# Design review: a helical minibinder for a BAR domain-containing protein

The starting design was an 87-residue minibinder that laid three helices against a helical surface of its target, a BAR domain-containing protein from Protostomia.

Target sequence: MDFSVKSFKGLAAEAATVFTRAVQYTEERLGTSDKTELDAHFETLAQRSDRTKYWTERLVGKTEAVLQPNPNVRVEDYLFEKLDKKRDRLNNTELLGQDMIDAGTDFGPGTSYGSALIKVGQAQQKLGQAEREFGRLVHTNFVQPLRRFLDGDMKTILKERRLLENKRLDLDAAKNRLRKAKATDPAAEKDVRSCQSDFDRQAEITRLLLEGISSTHVNHLRCLSDFVEAQMSYYAQCQQYMTDLQKELAKHSEHPPKPLQMIL

Starting design: GKKEKKMKIMKIAKEIQEESIEEIKKLKSAIREYKLYKAFFGDDDDNEYYKEKYSEDLYEDYKKMLKRYIVLLLFNMALYEKLKNSN

This is the structural model for those sequences.
């Protein structure tokens, strides 16, 4: 047999399959074809999968916006991550701290205002550094694991659910062909049994994947706990830095170089 | 009656067209993202996350899904036009 003839028959069969599925889908939407149903337990698992995808996407998106509100910077950071490059970018709190130190130096470290600006500016640098570490921990321990789930396991689940839908369409199309047969049709009966077997096997594969979302929720709970721990550490560091600053400013009030109020 | 049933079928066919167009847009975006990734990083990326995110298996699945929605769209466009012209 010519190789080109065999290839053409394969392409024609594939095209016929895709067309048959489109017709079957449309007939079901029109209410002119019965539709094989999955049981209530399977539908519950499928809905849980849909809600898990929806909320995981929203949590990741909002967390990324909290960590970096500027979408252009988020795109730039994504590209640098893909190139395996690190960015050592000062945040606005660190930049403010630097300007405060520079201003205090310019006014003179011996003046009341200049000395206070240097101390407050140093505290701002520490606060900004703590903010960067918080962002790094949340990205590494919360955002990345949730994104891996969405781009890995969830995409696999969606692929197997789409395959299951295709096998259901094939089964229901085969059932319709058997029902419309005017006489006993052993080939149509065999076709229904074959499609039923393929559908049942695919449904079992898909159900097992959907059940695995319970383990996903356990893992994501751990990621959420890591988020909370990173945030607790960040607030504790900030509280300590501000407490230290308050003590330095209290010393400034007890032994001021020159009261700022006397100048104004 | 017959006109009411015909209009109901045309409405559903149009809804399927709109749904299919939306899915086609999503799939084209996913395929473009895959192609950009492969153009910049090829097959020698050693990052497990990006290898899974941009796997060849997912890309082939997206192409198959794109074919399905295009055929579904074209079928329902033809159905709509046939009924529109059958007055």
């Amino acid at each position: 047999m010519d190789f080109s003839v065999k290839s053409f028959k394969g392409l024609a069969a594939e095209a016929a399959t895709v067309f048959t599925r489109a017709v079957q889908y449309t007939e079901e939407r029109l209410g002119t074809s019965d539709k094989t149903e999955l049981d209530a337990h399977f539908e519950t698992l499928a809905q849980r999968s849909d809600r898990t995808k929806y909320w995981t996407e929203r949590l990741v998106g909002k967390t990324e916006a909290v960590l970096q509100p500027n979408p252009n910077v988020r795109v730039e950071d994504y590209l640098f991550e893909k190139l395996d490059k690190k960015r050592d970018r000062l945040n606005n709190t660190e930049l403010l701290g630097q300007d405060m130190i520079d201003a205090g130096t310019d006014f003179g470290p011996g003046t009341s205002y200049g000395s206070a600006l240097i101390k407050v500016g140093q505290a701002q640098q520490k606060l900004g550094q703590a903010e960067r570490e918080f962002g790094r921990l949340v990205h590494t321990n919360f955002v990345q694991p949730l994104r891996r789930f969405l781009d890995g396991d969830m995409k696999t689940i969606l692929k197997e659910r789409r395959l299951l839908e295709n096998k259901r369409l094939d089964l229901d199309a085969a059932k319709n062909r058997l029902r419309k047969a005017k006489a006993t049709d052993p080939a149509a009966e065999k076709d229904v049994r074959s499609c039923q077997s393929d559908f049942d096997r695919q449904a079992e594969i898909t159900r097992l994947l959907l059940e695995g979302i319970s383990s996903t929720h356990v893992n994501h709970l751990r990621c959420l706990s890591d988020f909370v721990e990173a945030q607790m550490s960040y607030y504790a560091q900030c509280q300590q830095y501000m407490t230290d600053l308050q003590k330095e400013l209290a010393k400034h009030s007890e032994h001021p170089p020159k009261p700022l109020q006397m100048i104004l | 009656g017959k006109k009411e049933k015909k209009m109901k079928i045309m409405k559903i066919a149009k809804e399927i067209q709109e749904e299919s167009i939306e899915e086609i847009k999503k799939l084209k975006s996913a395929i473009r993202e895959y192609k950009l990734y492969k153009a910049f990083f090829g097959d020698d990326d050693d990052n497990e996350y990006y290898k899974e995110k941009y796997s060849e298996d997912l890309y082939e699945d997206y192409k198959k899904m794109l074919k399905r929605y295009i055929v579904l769209l074209l079928f329902n466009m033809a159905l709509y036009e046939k009924l529109k012209n059958s007055n």

All structures here were computed, and each change in binding reflects how a model judged the predicted interface, with nothing measured.

The binder sat across two main patches. At the first, its helix 1 packed Ile9, Ile12 and Ile16 against the target's stretch from Tyr25 to Leu30, while Glu15 and Glu19 formed salt bridges with target Arg29. Alongside them, Val71, Leu72, Phe75 and Asn76 of binder helix 3 covered the target from Val18 to Thr26. At the second patch, helix 2 and the early part of helix 3 met a highly charged target stretch from Arg147 to Asn166. Binder Phe41 and Tyr50 also reached target Lys82.

## Design 1: F75T

The mutation F75T put threonine in place of Phe75 in binder helix 3, whose ring had rested on target Phe19, Val23 and Thr26. The design ranked far lower than the start, which remained the running best. It could not be placed on the target with confidence, so no new contacts could be read. Threonine is short, partly polar and poorly suited to helices, and it probably left this largely hydrophobic surface uncovered.

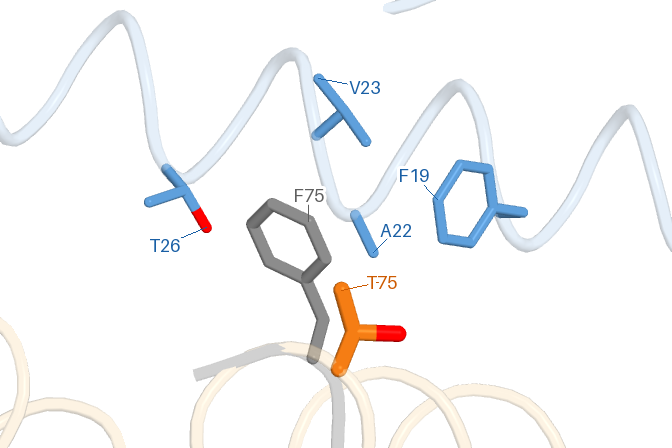
F75T is overlaid on the earlier design's pose near target Phe19, Ala22, Val23 and Thr26, with the old side chain gray, the new one orange and the target's residues blue. Dashes in these pictures mark polar contacts in a single prediction; the description keeps to bonds found in a majority of the models.

## Design 2: D61F

Binder Asp61, earlier in helix 3, lay against target Lys159 and formed a salt bridge with Arg162. D61F exchanged its charge for an aromatic ring. The mutation was predicted to strengthen binding, and this design became the running best.

Phe61 packed against target Lys159, Arg162 and Leu163. Lysine and arginine have long hydrocarbon stems, which together with the leucine probably offered the ring a nonpolar bed. Elsewhere, salt bridges appeared between binder Glu23 and target Arg162, and between binder Arg68 and target Glu165. Binder Tyr49 lost touch with target Arg147, and binder Tyr62 lost its hydrogen bond to target Lys155.

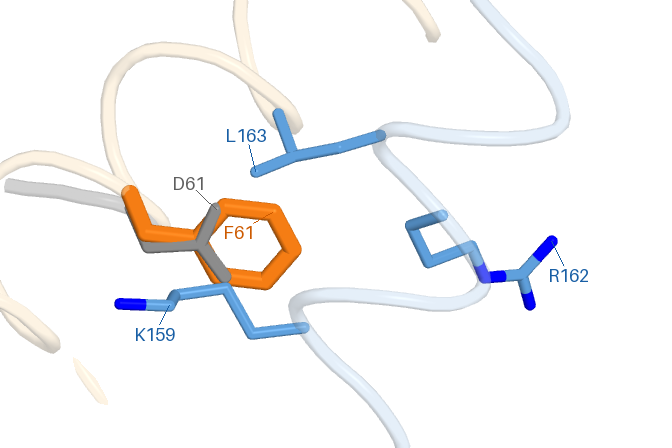
D61F is shown with target Lys159, Arg162 and Leu163.

## Design 3: F61G

F61G removed the binder ring that lay across target Lys159, Arg162 and Leu163. The calculation strongly disfavored it, and Phe61 was kept. Gly61 only grazed target Lys159. The lost packing was the likely cause, perhaps compounded by glycine's tendency to loosen a helix.

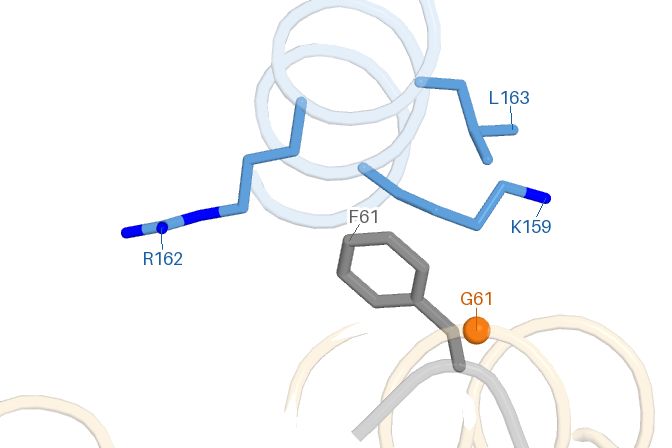
F61G is shown beside target Lys159, Arg162 and Leu163.

## Design 4: E19A and Y50E

E19A removed the helix 1 glutamate that paired with target Arg29, while Y50E replaced the helix 2 tyrosine that leaned on target Lys82. Together they underperformed the running best by a wide margin in silico, and neither was retained. No reliable binding pose emerged. Losing the salt bridge may have mattered, as may trading a ring for a negative charge, but the two effects could not be separated.

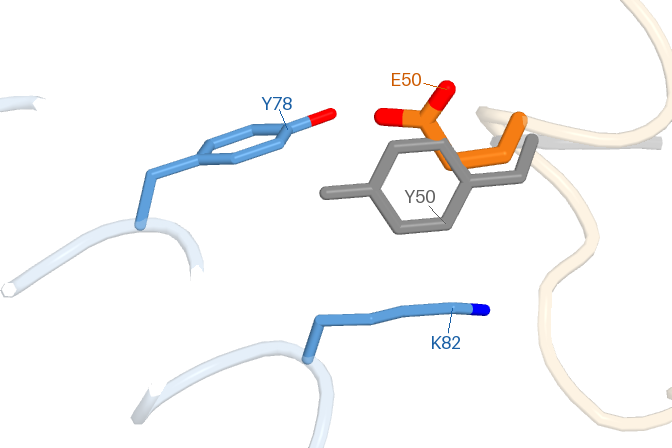
Y50E is overlaid on the earlier design's pose near target Tyr78 and Lys82.

## Design 5: E19L and R68I

Here two charged binder residues became hydrophobic. Glu19 had paired with target Arg29. Arg68 in helix 3 had formed a salt bridge with target Glu165 and a hydrogen bond to Asn166, although it sat near the like charge of target Arg162. The combination was expected to reduce affinity greatly and was dropped.

The model gave no trustworthy placement for it. Neither new side chain could replace the polar interactions removed. Both designs lacking Glu19 fared badly, which suggested that its salt bridge mattered, but each carried a second mutation that could have been responsible.

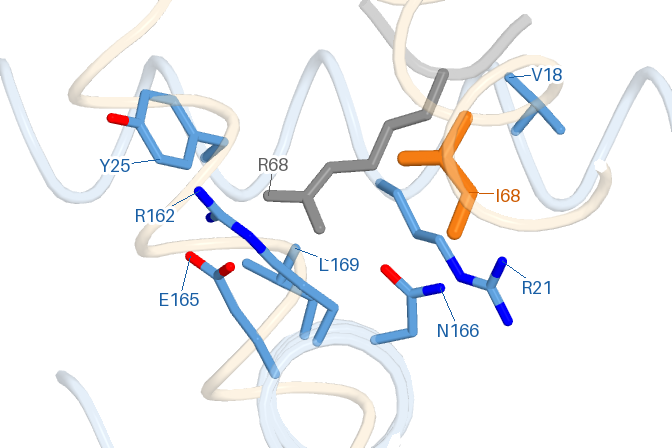
R68I is overlaid on the earlier design's pose among target residues including Arg21, Arg162, Glu165 and Asn166.

## Design 6: I9K

Binder Ile9, early in helix 1, touched target Leu30, and I9K replaced it with lysine. The design ranked higher and became the running best, now carrying D61F and I9K. Lys9 still lay against target Leu30, so the contacts did not explain the gain. One possibility is that lysine suited the rim of the interface, where its stem could pack while its charge faced water.

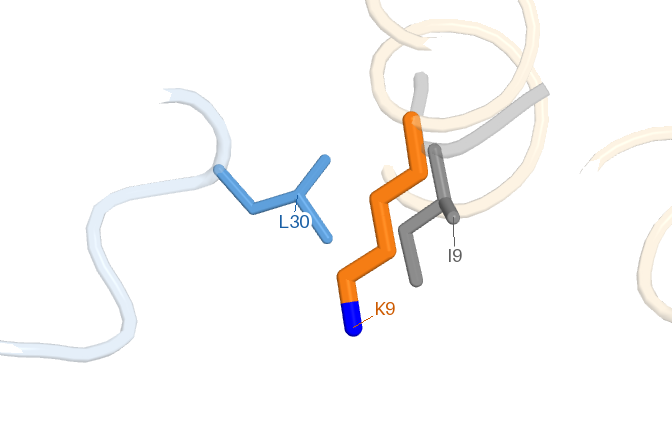
I9K is shown next to target Leu30.

## Design 7: K53R

In binder helix 2, Lys53 both packed against target Asp151 and formed a salt bridge with it. K53R kept the positive charge on a larger side chain. It was predicted to weaken binding, so lysine stayed. Arg53 preserved both interactions with target Asp151 but also came close to target Lys155, and repulsion there may have been the cost. Binder Glu52 was no longer near the like charge of target Asp153, but that relief was apparently not enough.

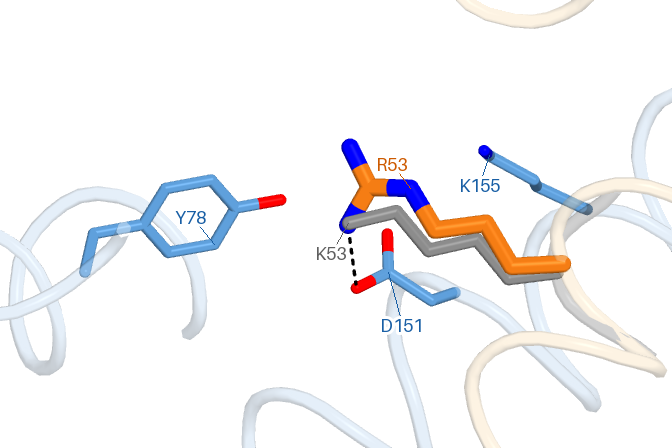
K53R is shown with target Tyr78, Asp151 and Lys155.

## Design 8: K9G

K9G stripped away the binder lysine side chain that rested on target Leu30. The ranking was essentially unchanged, and the running best kept Lys9. Gly9 made only glancing contact with the leucine. Packing from this position therefore seemed dispensable, and the earlier gain may have owed more to removing isoleucine than to adding lysine.

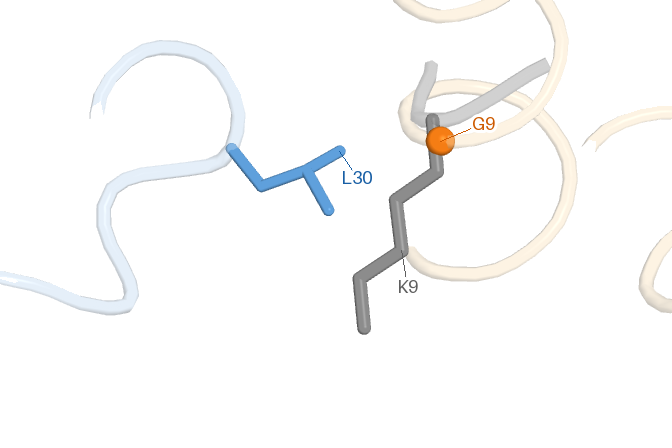
K9G is shown next to target Leu30.

## Design 9: K28L

Binder Lys28 in helix 1 had no persistent contact with the target, and K28L made it hydrophobic. This design ranked far lower than the running best and was set aside. Leu28 had no persistent contact either, so the interface offered no explanation. An indirect effect on the binder's fold or charge balance was possible.

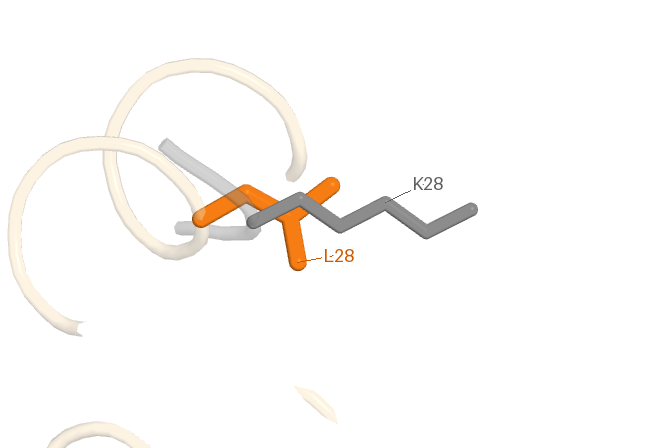
K28L is shown with no target residue close enough to be drawn.

## Design 10: I16V

Ile16 in binder helix 1 nestled against target Tyr25, Thr26 and Arg29. I16V shortened it by one carbon. Predicted binding stayed about level, and isoleucine was retained. Val16 no longer reached target Thr26 but still met Tyr25 and Arg29, which apparently sufficed.

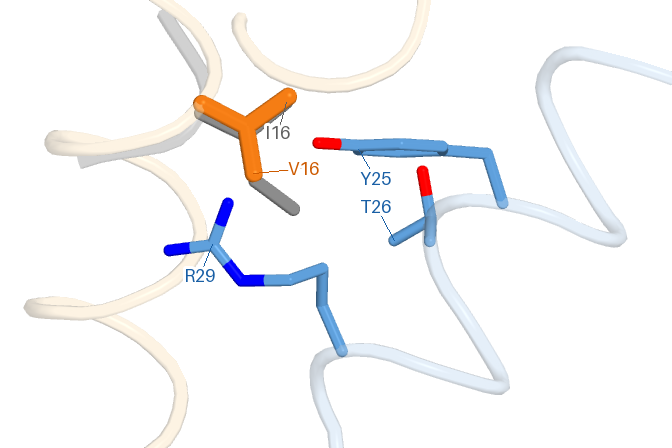
I16V is shown with target Tyr25, Thr26 and Arg29.

## Design 11: I16G

I16G took away the whole side chain that the binder set against target Tyr25, Thr26 and Arg29. The mutation was predicted to weaken binding sharply, and Ile16 again stayed. The complex could not be modelled with confidence. Read alongside the valine result, this suggested that the position needed some nonpolar bulk, although glycine may also have destabilized helix 1.

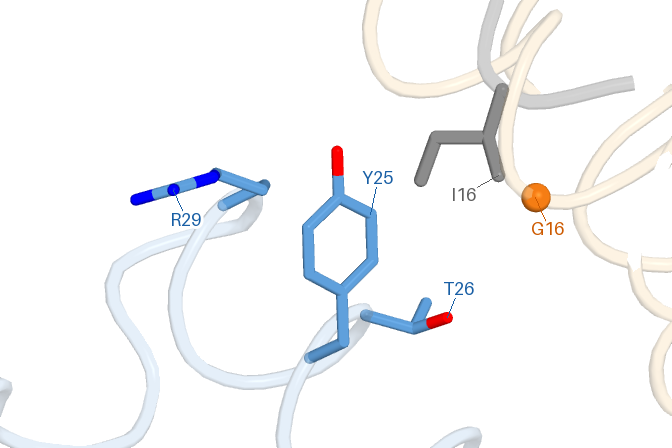
I16G is shown with target Tyr25, Thr26 and Arg29.

## Design 12: Y50F and R68Y

Y50F removed the hydroxyl from binder Tyr50, which lay on target Lys82. R68Y replaced the binder arginine that bonded to target Glu165 and Asn166. The pair outperformed the running best in silico, and both mutations were carried forward with D61F and I9K.

Phe50 made no lasting target contact, whereas Tyr68 packed against target Val18, Arg21 and Ala22. Binder Tyr49 moved onto target Lys82, giving up its contact with Arg148 and its hydrogen bond to Asp151. Binder Glu52 gained a salt bridge with target Arg148, while binder Glu23 lost its bridge to target Arg162. Tyr68 plausibly extended the hydrophobic face of helix 3 and removed a positive charge from an arginine-rich neighborhood. Neither mutation was tried alone, however, so the credit belonged to the pair.

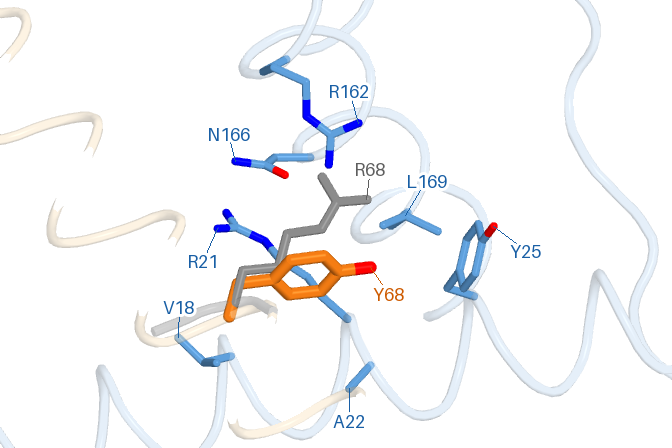
R68Y is shown among target residues including Val18, Arg21, Ala22 and Asn166.

## Design 13: Y49F

In the new running best, binder Tyr49 in helix 2 hydrogen-bonded to target Tyr78 and rested on Lys82. Y49F deleted its hydroxyl. The calculation had no clear preference, so tyrosine remained. Phe49 lay against target Arg148 instead, and binder Glu52 lost its salt bridge to that arginine. This part of helix 2 seemed able to adopt different arrangements of similar value.

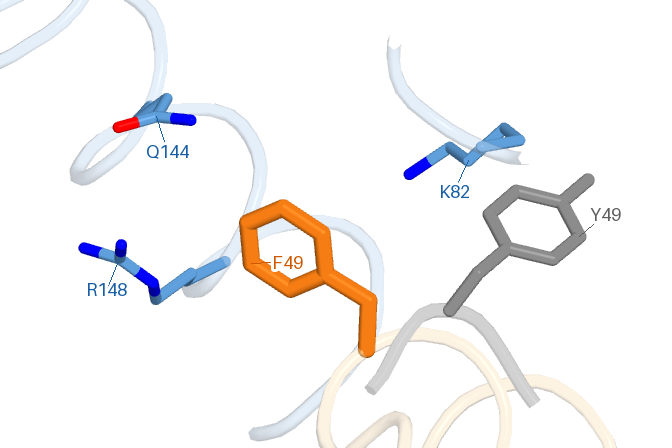
Y49F is shown near target Lys82, Gln144 and Arg148, with the old binder overlaid on the new pose.

## Design 14: I16M

I16M offered target Tyr25, Thr26 and Arg29 a longer, unbranched side chain in place of binder Ile16. The design ranked about even with the running best and was not adopted. Met16 touched the same target residues, consistent with a site that accepted several medium-sized nonpolar shapes.

Farther away, binder Phe41 met target Lys82, while binder Tyr49 left that lysine to pack against target Arg148 and hydrogen-bond to Asp151. The bridge from binder Glu52 to target Arg148 again disappeared without evident net cost.

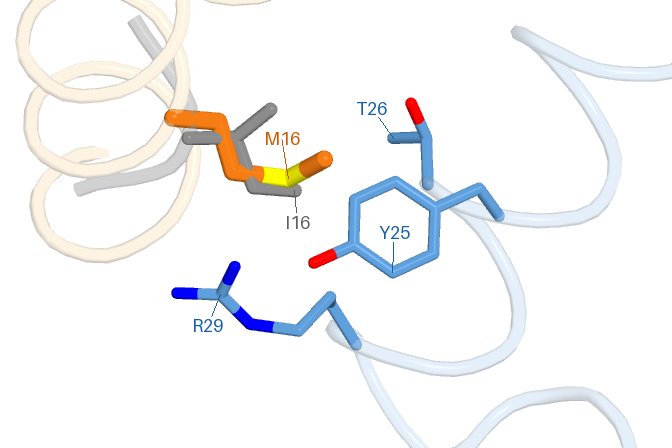
I16M is shown with target Tyr25, Thr26 and Arg29.

## Design 15: F75L

F75L substituted leucine for the binder ring that covered target Phe19, Val23 and Thr26. Expected affinity hardly moved, and Phe75 was kept. Leu75 settled against target Ala22 and Val23. Given the result with threonine in the starting design, the position probably required a sizable hydrophobic side chain, though not necessarily an aromatic one.

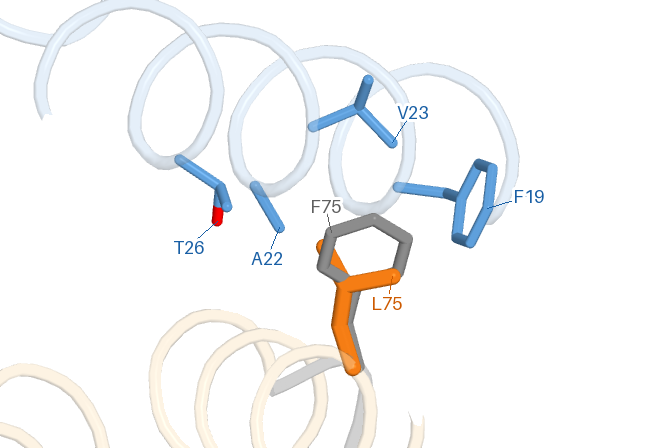
F75L is shown with target Phe19, Ala22, Val23 and Thr26.

## Design 16: I12W and Y62F

I12W enlarged binder Ile12, which sat against target Arg29 and Leu30 from helix 1. Y62F removed the hydroxyl of binder Tyr62 in helix 3, which only brushed target Lys155. The pair was heavily disfavored by the calculation, leaving the running best unchanged. No dependable pose was obtained. Tryptophan may have been too bulky for the space beside the target helix, but a contribution from Y62F could not be excluded.

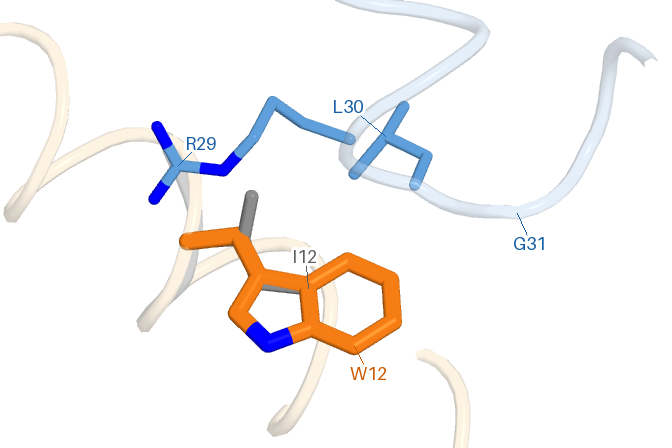
I12W is overlaid on the earlier design's pose near target Arg29, Leu30 and Gly31.

## The final design: I9K, Y50F, D61F and R68Y

Design 12 was the best overall. It ranked far higher than the start, and its interface was predicted with confidence.

Final sequence: GKKEKKMKKMKIAKEIQEESIEEIKKLKSAIREYKLYKAFFGDDDDNEYFKEKYSEDLYEFYKKMLKYYIVLLLFNMALYEKLKNSN

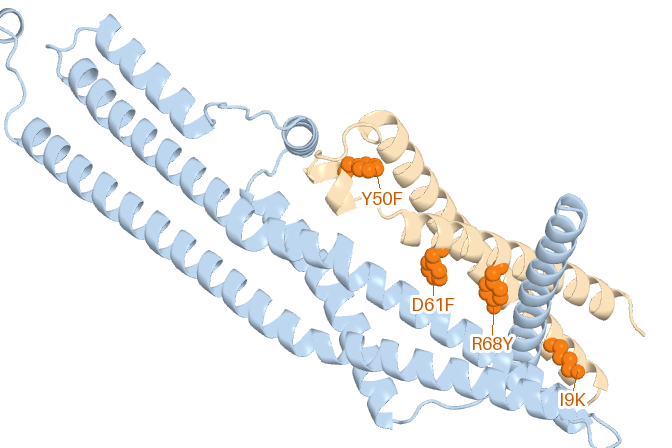
The whole final complex is shown with the target pale blue, the binder pale orange and the side chains changed by I9K, Y50F, D61F and R68Y as orange spheres.

## What this target wants from a binder

The predictions favored hydrophobic coverage of the target helix from Val18 to Leu30. Binder position 75 accepted phenylalanine or leucine, and position 16 accepted isoleucine, valine or methionine. Tyrosine at 68 joined this surface and was favored together with phenylalanine at 50. Binder Ile12, Val71 and Leu72 added packing, Asn76 hydrogen-bonded to target Thr26, and Glu15 and Glu19 paired with target Arg29, although none of these was varied alone. At the rim, position 9 did better with lysine than isoleucine, and glycine served about as well as lysine.

On the charged patch, the predictions favored phenylalanine at binder position 61, lying across target Lys159, Arg162 and Leu163, even over a salt-bridging aspartate. They preferred lysine to arginine at binder position 53, opposite target Asp151, and accepted either tyrosine or phenylalanine at 49.

The calculations argued against glycine at binder positions 16 and 61, threonine at 75, and leucine at 28, even though that position had no steady role at the interface. Replacing Glu19 or introducing Y50E, R68I, I12W or Y62F also warranted caution, with the limit that each was disfavored only as part of a pair.